Minibinder mutations against a DUF2867 domain-containing protein

The target is a DUF2867 domain-containing protein from the Sinorhizobium/Ensifer group.

Target sequence: MPKGLARANEEFMRPRSVAARLPNAWLPGADWADCHELLFIGERVSALEAASRTLGSAPRWVRTLLGLRNRLTSPLGLKATAPAADSGLVGAFPIVRGGEHETVLGFDDRHLDFRIIVEVRDGPAESQVIGITTLVRRRNLFGYLYLAAVTPFHKAIVPALLAELNARR

Starting binder: SERYREMKEILREMIRFVGPDSPWGRILREMLRAVERLERSEESGDGDSRERRRARAELYAAMMYGMPHMFQ

Predicted complex (target, then binder):
Amino acid sequence: MPKGLARANEEFMRPRSVAARLPNAWLPGADWADCHELLFIGERVSALEAASRTLGSAPRWVRTLLGLRNRLTSPLGLKATAPAADSGLVGAFPIVRGGEHETVLGFDDRHLDFRIIVEVRDGPAESQVIGITTLVRRRNLFGYLYLAAVTPFHKAIVPALLAELNARR
Amino acid sequence: SERYREMKEILREMIRFVGPDSPWGRILREMLRAVERLERSEESGDGDSRERRRARAELYAAMMYGMPHMFQ
């Protein structure tokens, strides 16, 4: 395959930053938002499948830390870390709502609350549009500092995770 | 590249803040090495794209989940 042709195909399949709308019902108090969309060409996926393929990995130490917190913080119902929780995780992220067209992940913290919304809708010519919207409510100064530290990682990694969905073997 | 430079700088600042030999410092140093491996993999074109995707997702989870524990 000529490099020029392969590079042009890759540019067509790259994600785009799009406007994220606030307010959003999944986090009404959010004061920061970001959205990236990908035109996905491949076997059709649900929002949960797209979430799993993009965000479904976590380091062992993160998984251990999450499991340890659950054991130490009691069987008495430390399950409500978000307004509405389904069960399970995608990677390290608790599922707030799993679904075919929309999967919402996230948790609340004393410094900030966040949601990651993975959406899938029909695109042109049998393609799908896969979007990842991130919403943050910063609750205090440490929340602002924390998001500032995370933002470069977020801006670098989320589009790259989406772009890899279209990668050929 | 510019994005990897920012990520590395942030990790270095965090390591300085918590101490390089602290338990969190060791985790952050492992994350810094992971960023460096990703950068080399992208520059050389070596490696499986699925492996790079997994490494990116793990770094993102570490930043989004692991960092709150440093401030609590």
């Amino acid at each position: 395959m000529p490099k020029g042709l392969a590079r042009a195909n890759e540019e067509f399949m790259r994600p785009r930053s799009v406007a994220a709308r606030l307010p959003n019902a999944w986090l009404p108090g959010a004061d920061w938002a970001d959205c990236h969309e990908l035109l996905f060409i491949g076997e059709r996926v649900s929002a949960l499948e797209a979430a799993s393929r993009t965000l479904g990995s976590a380091p062992r130490w993160v998984r251990t830390l999450l499991g340890l917190r659950n054991r130490l913080t009691s069987p008495l119902g430390l399950k409500a870390t978000a307004p509405a929780a389904d069960s399970g995780l995608v990677g390290a992220f608790p599922i707030v709502r799993g679904g075919e067209h929309e999967t919402v992940l996230g948790f609340d913290d004393r410094h900030l609350d966040f949601r990651i919304i993975v959406e899938v809708r029909d695109g042109p010519a049998e393609s799908q549009v896969i979007g990842i919207t991130t919403l943050v409510r910063r609750r205090n100064l440490f929340g602002y500092l924390y998001l500032a530290a995370v933002t470069p990682f977020h801006k670098a990694i989320v589009p790259a995770l989406l772009a890899e969905l279209n990668a050929r073997r | 590249s510019e994005r990897y430079r920012e990520m590395k700088e942030i990790l270095r600042e965090m390591i300085r803040f918590v101490g390089p030999d602290s338990p969190w410092g060791r985790i952050l140093r492992e994350m810094l090495r992971a960023v460096e491996r990703l950068e080399r993999s992208e520059e050389s074109g070596d490696g499986d794209s699925r492996e790079r995707r997994r490494a990116r997702a793990e770094l993102y989870a570490a930043m989004m989940y692991g960092m709150p524990h440093m401030f609590q």

All structures and binding effects described here are computed predictions, not measurements.

1. The binder's methionine 63 goes to phenylalanine and methionine 67 to valine. Met63 touches target Tyr146, Val150 and Phe153, and Met67 touches target Tyr146 and Ala149. Predicted affinity holds steady, so the starting design remains the parent. Phe63 keeps the same partners, suggesting room for a ring, while Val67 retains only Tyr146.

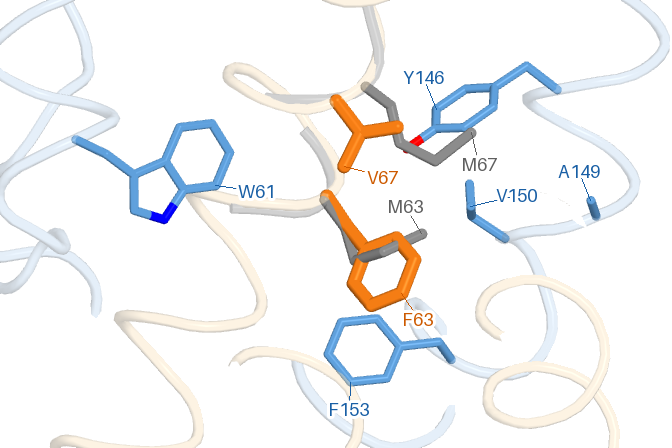
Methionine 63 to phenylalanine and methionine 67 to valine, with old side chains gray, new ones orange, and target residues, including Tyr146 and Phe153, blue. Only one of the repeated predictions is pictured each time, with dashes for its possible hydrogen bonds; a bond that most other predictions lack is treated as absent in the text.

2. Tyrosine 65, which lies against target Val62, Leu65, Leu66 and Phe107, goes to glycine. The mutation is predicted to be unfavorable for binding and is dropped. Glycine only grazes this hydrophobic patch, probably leaving the ring's space unfilled.

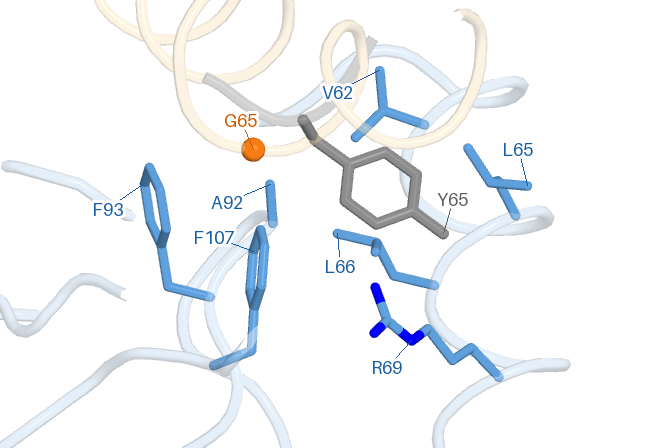
Tyrosine 65 to glycine, beside target Val62, Leu66 and Phe107.

3. Arginine 53 goes to lysine and tyrosine 60 to methionine. Arg53 hydrogen-bonds to the target's Glu164 backbone; Tyr60 sits among target Leu55, Phe93, Ile157 and Val158 and hydrogen-bonds to His154. The variant's predicted affinity sinks far below the parent's. No reliable bound arrangement emerges, and either lost residue could be responsible.

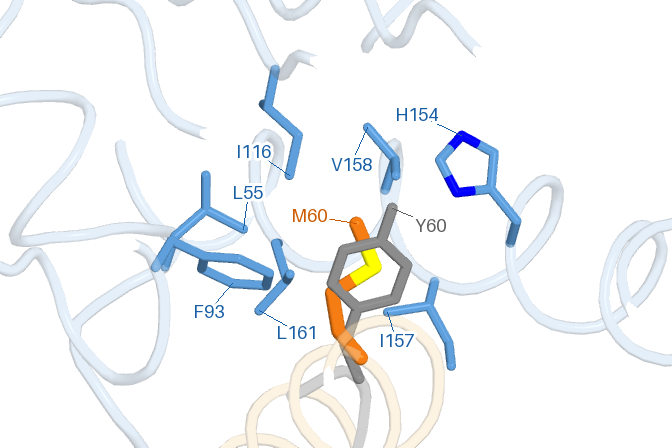
Tyrosine 60 to methionine, among target Leu55, Phe93 and His154.

4. Glutamate 58, resting on target Ser57, Ala58 and Pro59, goes to aspartate, and the pocket-filling tyrosine 60 to threonine. For binding, the pair is predicted to be very harmful. The binder cannot be placed with confidence; threonine may be too short to fill the pocket or reach target His154.

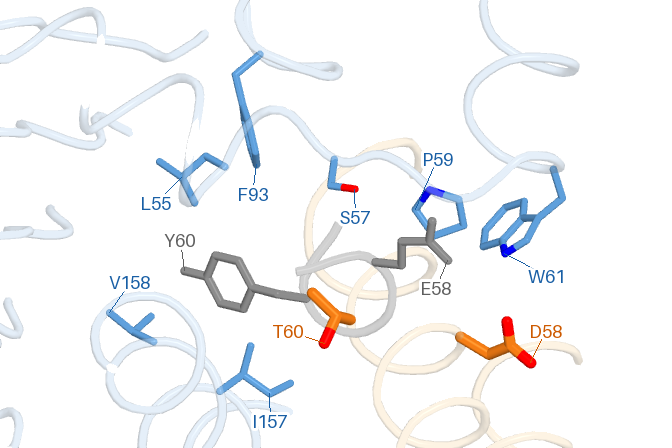
Tyrosine 60 to threonine and glutamate 58 to aspartate, near target Pro59 and Phe93.

5. Glutamate 58 goes to tyrosine beside the target's Ser57–Pro59 loop, and tyrosine 65 to methionine at its Phe107 patch. Modelled affinity falls steeply. The binder shifts, putting Tyr58 on target Pro59 and Trp61, and Met65 on target Ala92 and Phe93. Losing the ring at 65 plausibly contributes, as with glycine.

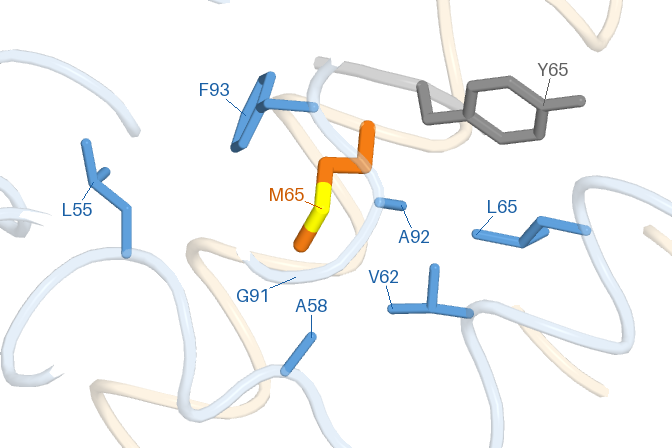
Tyrosine 65 to methionine, near target Val62, Ala92 and Phe93.

6. Arginine 50, near the like-charged target Arg169, goes to glutamine, and methionine 63, on target Val150 and Phe153, to tryptophan. The pair is computed to be highly unfavorable for binding. Gln50 has no lasting contact. Trp63 keeps methionine's partners, but binder Met64 loses target Phe114 and its hydrogen bond to Tyr146, so the bulky indole may disturb its neighbors.

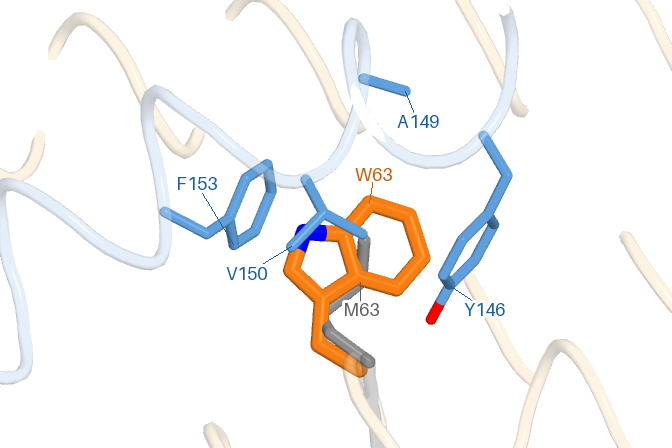
Methionine 63 to tryptophan, against target Tyr146, Val150 and Phe153.

7. Arginine 3 goes to tryptophan and methionine 7 to phenylalanine. Both original residues touch target Ala156, and Met7 also meets Phe153. Expected affinity drops far below the parent's. Trp3 adds target Pro152, Phe7 loses Ala156, and binder Ile10 and Leu11 leave Phe153. Variant 1 tolerates that last loss, so the contacts offer an incomplete explanation.

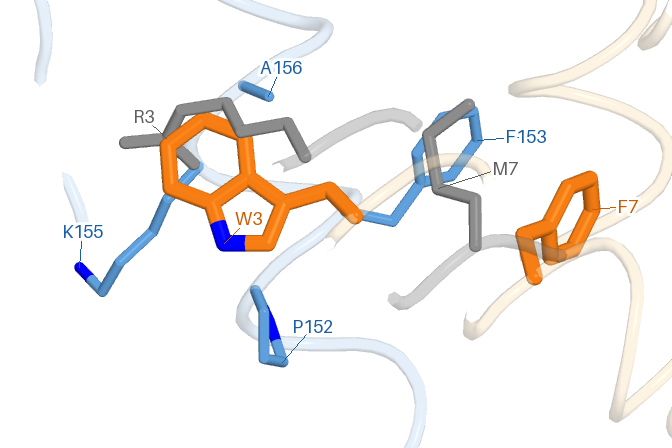
Methionine 7 to phenylalanine and arginine 3 to tryptophan, near target Pro152, Phe153 and Ala156.

8. Serine 49, which skims target Glu164 and Ala167, goes to valine. For binding, the mutation is predicted to be beneficial, and this variant becomes the parent. Val49 remains peripheral. Binder Met67 gains target Trp61 and binder Gln72 gains target Arg110, but hydrogen bonds disappear elsewhere; the contacts do not clearly explain the gain.

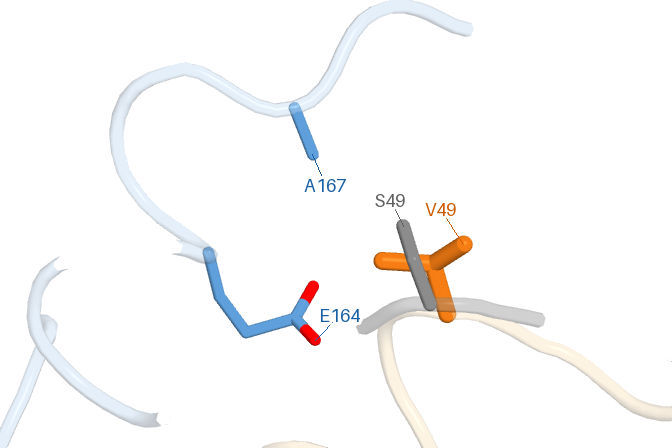
Serine 49 to valine, beside target Glu164 and Ala167.

9. Arginine 56 goes to phenylalanine and tyrosine 60 to glutamine. Arg56 touches target Ala160 and Leu161 and forms a salt bridge with Glu164, while Tyr60 occupies the target's His154 pocket. Predicted affinity falls sharply, with no dependable pose. Glutamine can hydrogen-bond but probably cannot replace the ring's packing, though Phe56 may share the blame.

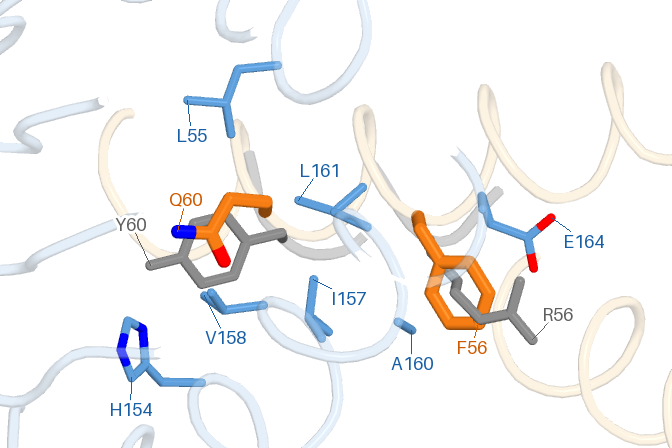
Tyrosine 60 to glutamine and arginine 56 to phenylalanine, near target His154, Leu161 and Glu164.

10. Isoleucine 10, on target Ala149, Pro152 and Phe153, goes to lysine, as does glutamate 58 on the target's Ser57 loop. The pair is modelled as very unfavorable for binding. Lys58 keeps the loop contacts, whereas Lys10 scarcely reaches Ala149, suggesting that a charge suits this nonpolar surface poorly.

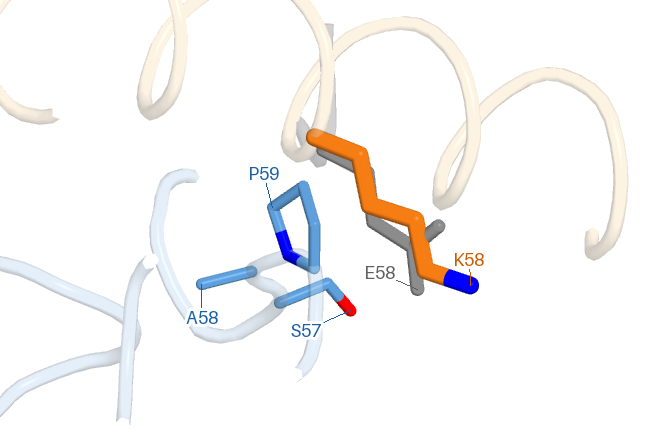
Glutamate 58 to lysine, against target Ser57, Ala58 and Pro59.

11. Methionine 14 goes to alanine, tyrosine 60 to isoleucine and proline 68 to isoleucine. Met14 has no regular partner, Tyr60 bonds to target His154, and Pro68 touches target Tyr146. Computed affinity sinks far below the parent's, and the binder's placement is uncertain. Every variant lacking Tyr60 behaves this way, which implicates that loss without isolating it.

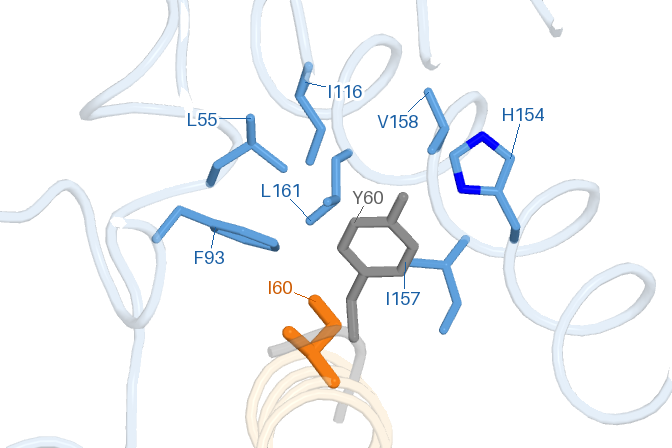
Tyrosine 60 to isoleucine, among target Phe93, His154 and Ile157.

12. Isoleucine 10, on target Ala149, Pro152 and Phe153, goes to methionine. The mutation is expected to harm binding and is discarded. Met10 trades Pro152 and Phe153 for Val150, and binder Leu11 also leaves Phe153. The branched isoleucine may fit this surface better.

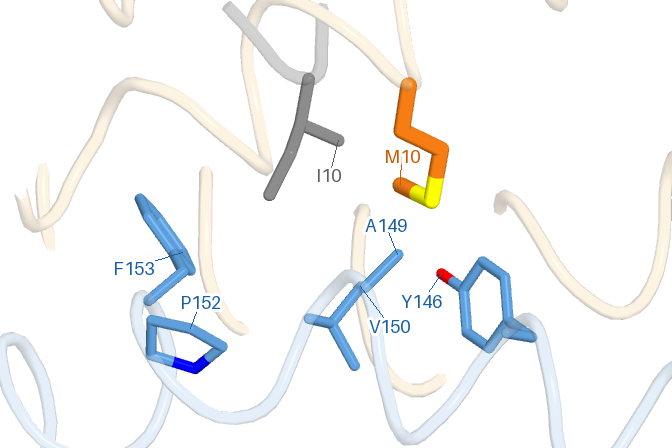
Isoleucine 10 to methionine, near target Ala149, Val150 and Phe153.

13. Arginine 54, in marginal contact with target Ser57, goes to lysine. Predicted affinity is about unchanged, and the parent stays. Lysine is equally peripheral and keeps the charge, which probably explains the tolerance.

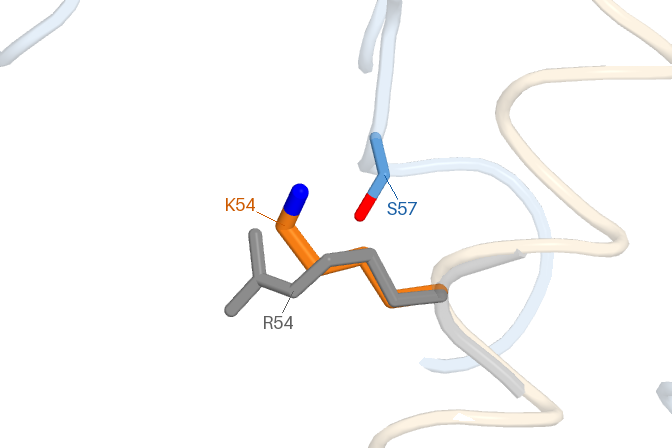
Arginine 54 to lysine, beside target Ser57.

14. Methionine 63, against target Val150 and Phe153, goes to leucine. The mutation is modelled as neutral for binding and is not kept. Leu63 loses Val150 but retains Phe153 and the backbone hydrogen bond to target Tyr146, apparently an adequate substitute.

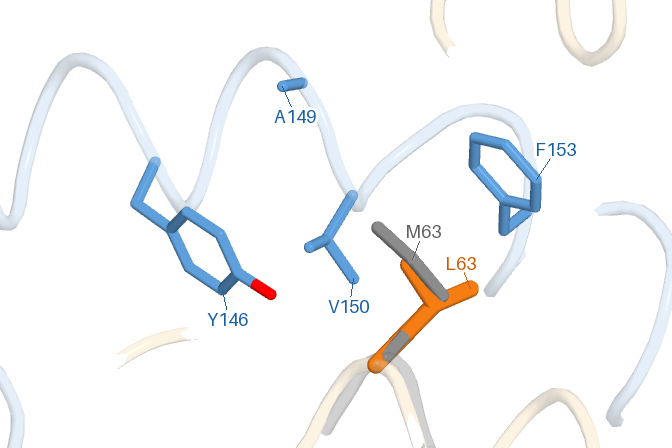
Methionine 63 to leucine, near target Tyr146, Val150 and Phe153.

15. Arginine 3 goes to tyrosine, arginine 56 to leucine and proline 68 to leucine. On the target, Arg3 touches Ala156, Arg56 meets Ala160, Leu161 and Glu164, and Pro68 touches Tyr146. Predicted affinity rises above the parent's, and all three mutations carry forward. Tyr3 adds target Pro152 and Lys155, and Leu56 exchanges the salt bridge for contact with target Ile157. Leu68 reaches target Phe107, Asp109, His111 and Leu112 and makes a backbone hydrogen bond to Tyr146. Broader nonpolar packing is the likely cause, though no single mutation can be credited.

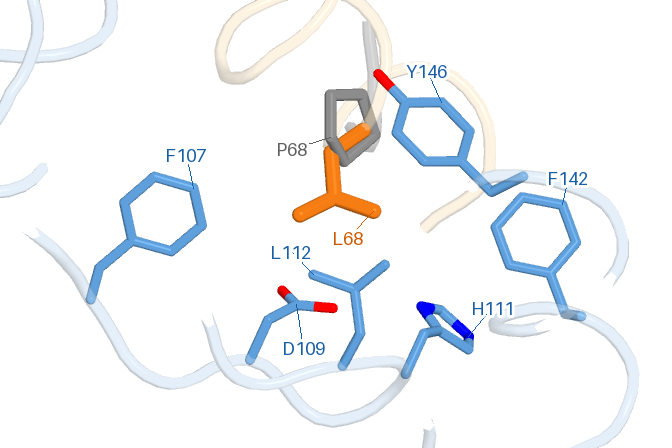
Proline 68 to leucine, among target Phe107, Leu112 and Tyr146.

16. Glutamate 6 goes to methionine, alanine 61 to histidine and leucine 68 to phenylalanine. The old residues touch the target's Pro152, Ala58 and Phe107 region, respectively. For binding, the set is predicted to be inconsequential, and the parent stays. Met6 keeps Pro152, and His61 hydrogen-bonds to the target backbone at Leu55, Ser57 and Ala92, but Phe68 loses target Phe107, His111 and the bond to Tyr146. Gains and losses may cancel.

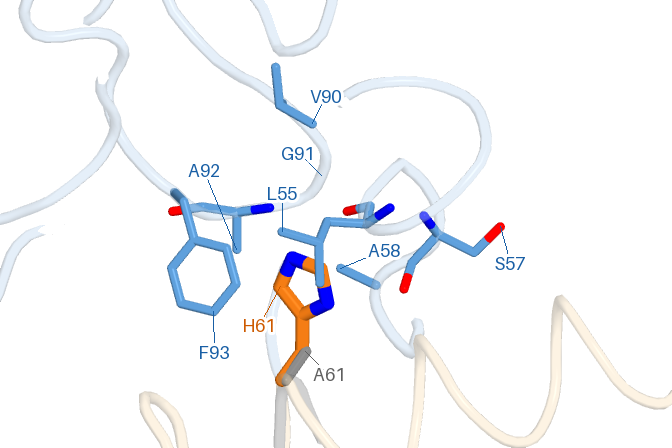
Alanine 61 to histidine, near target Leu55, Ser57 and Ala92.

17. Arginine 53, against target Glu164, goes to glutamate, and alanine 57, against target Ser57, to phenylalanine. Computed affinity plunges, and no convincing complex forms. Repulsion from Glu164 and crowding of the target loop by the ring are both plausible causes.

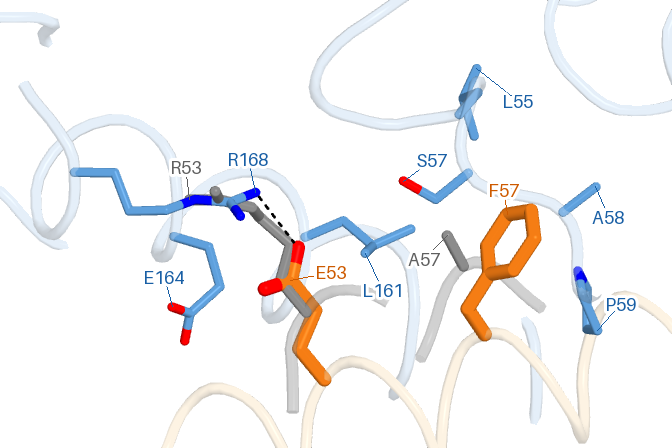
Alanine 57 to phenylalanine and arginine 53 to glutamate, near target Ser57 and Glu164.

18. Methionine 67, on target Trp61 and Tyr146, goes to phenylalanine, and histidine 69, hydrogen-bonded to target Arg69, to glutamate. The pair is predicted to be favorable for binding and is kept. Phe67 lies against target Phe142, Tyr146 and Ala149, while Glu69 touches target Leu65 with no salt bridge to Arg69. Binder Met64 and Tyr65 gain hydrogen bonds as Met63 and Leu68 lose theirs. Aromatic packing may drive the gain, but neither mutation is tested alone.

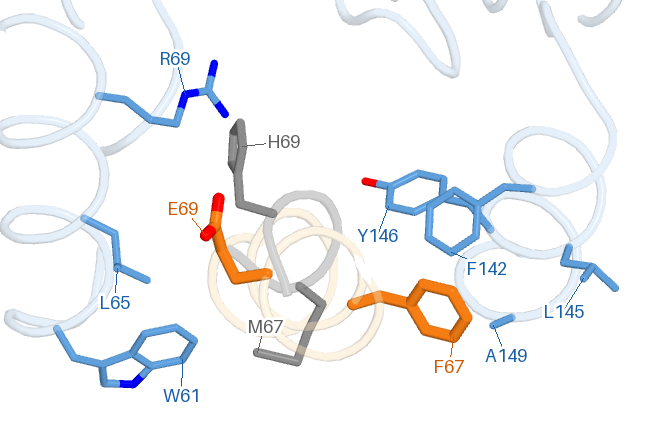
Methionine 67 to phenylalanine and histidine 69 to glutamate, near target Leu65, Arg69, Phe142 and Tyr146.

Variant 18 is the best overall, with a confidently modelled interface and far better predicted binding than the start. It carries Tyr3, Val49, Leu56, Phe67, Leu68 and Glu69.

Final binder: SEYYREMKEILREMIRFVGPDSPWGRILREMLRAVERLERSEESGDGDVRERRRALAELYAAMMYGFLEMFQ

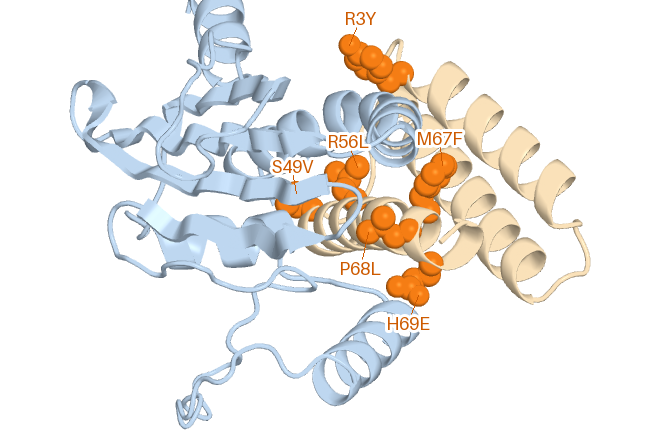
The final complex, with the target pale blue, the binder pale orange, and side chains that differ from the start as orange spheres.

The predictions favor a largely hydrophobic face on the binder's third helix. Tyr60 appears central, filling a nonpolar pocket while bonding to target His154, and Tyr65 covers target Val62, Leu66 and Phe107. Position 63 accepts methionine, leucine or phenylalanine. Leucines at 56 and 68 and phenylalanine at 67 extend this face in the favored combinations, and valine is preferred to serine at 49. On the first helix, Tyr3, Met7 and Ile10 cover the target around Pro152, Phe153 and Ala156.

The predictions argue against replacing the binder's Tyr60, Tyr65 or Ile10. Tryptophan at 3 or 63, phenylalanine at 7 or 57, and glutamate at 53 also warrant caution, although each appears only alongside another mutation. Extra hydrogen bonds alone do not ensure better predicted binding.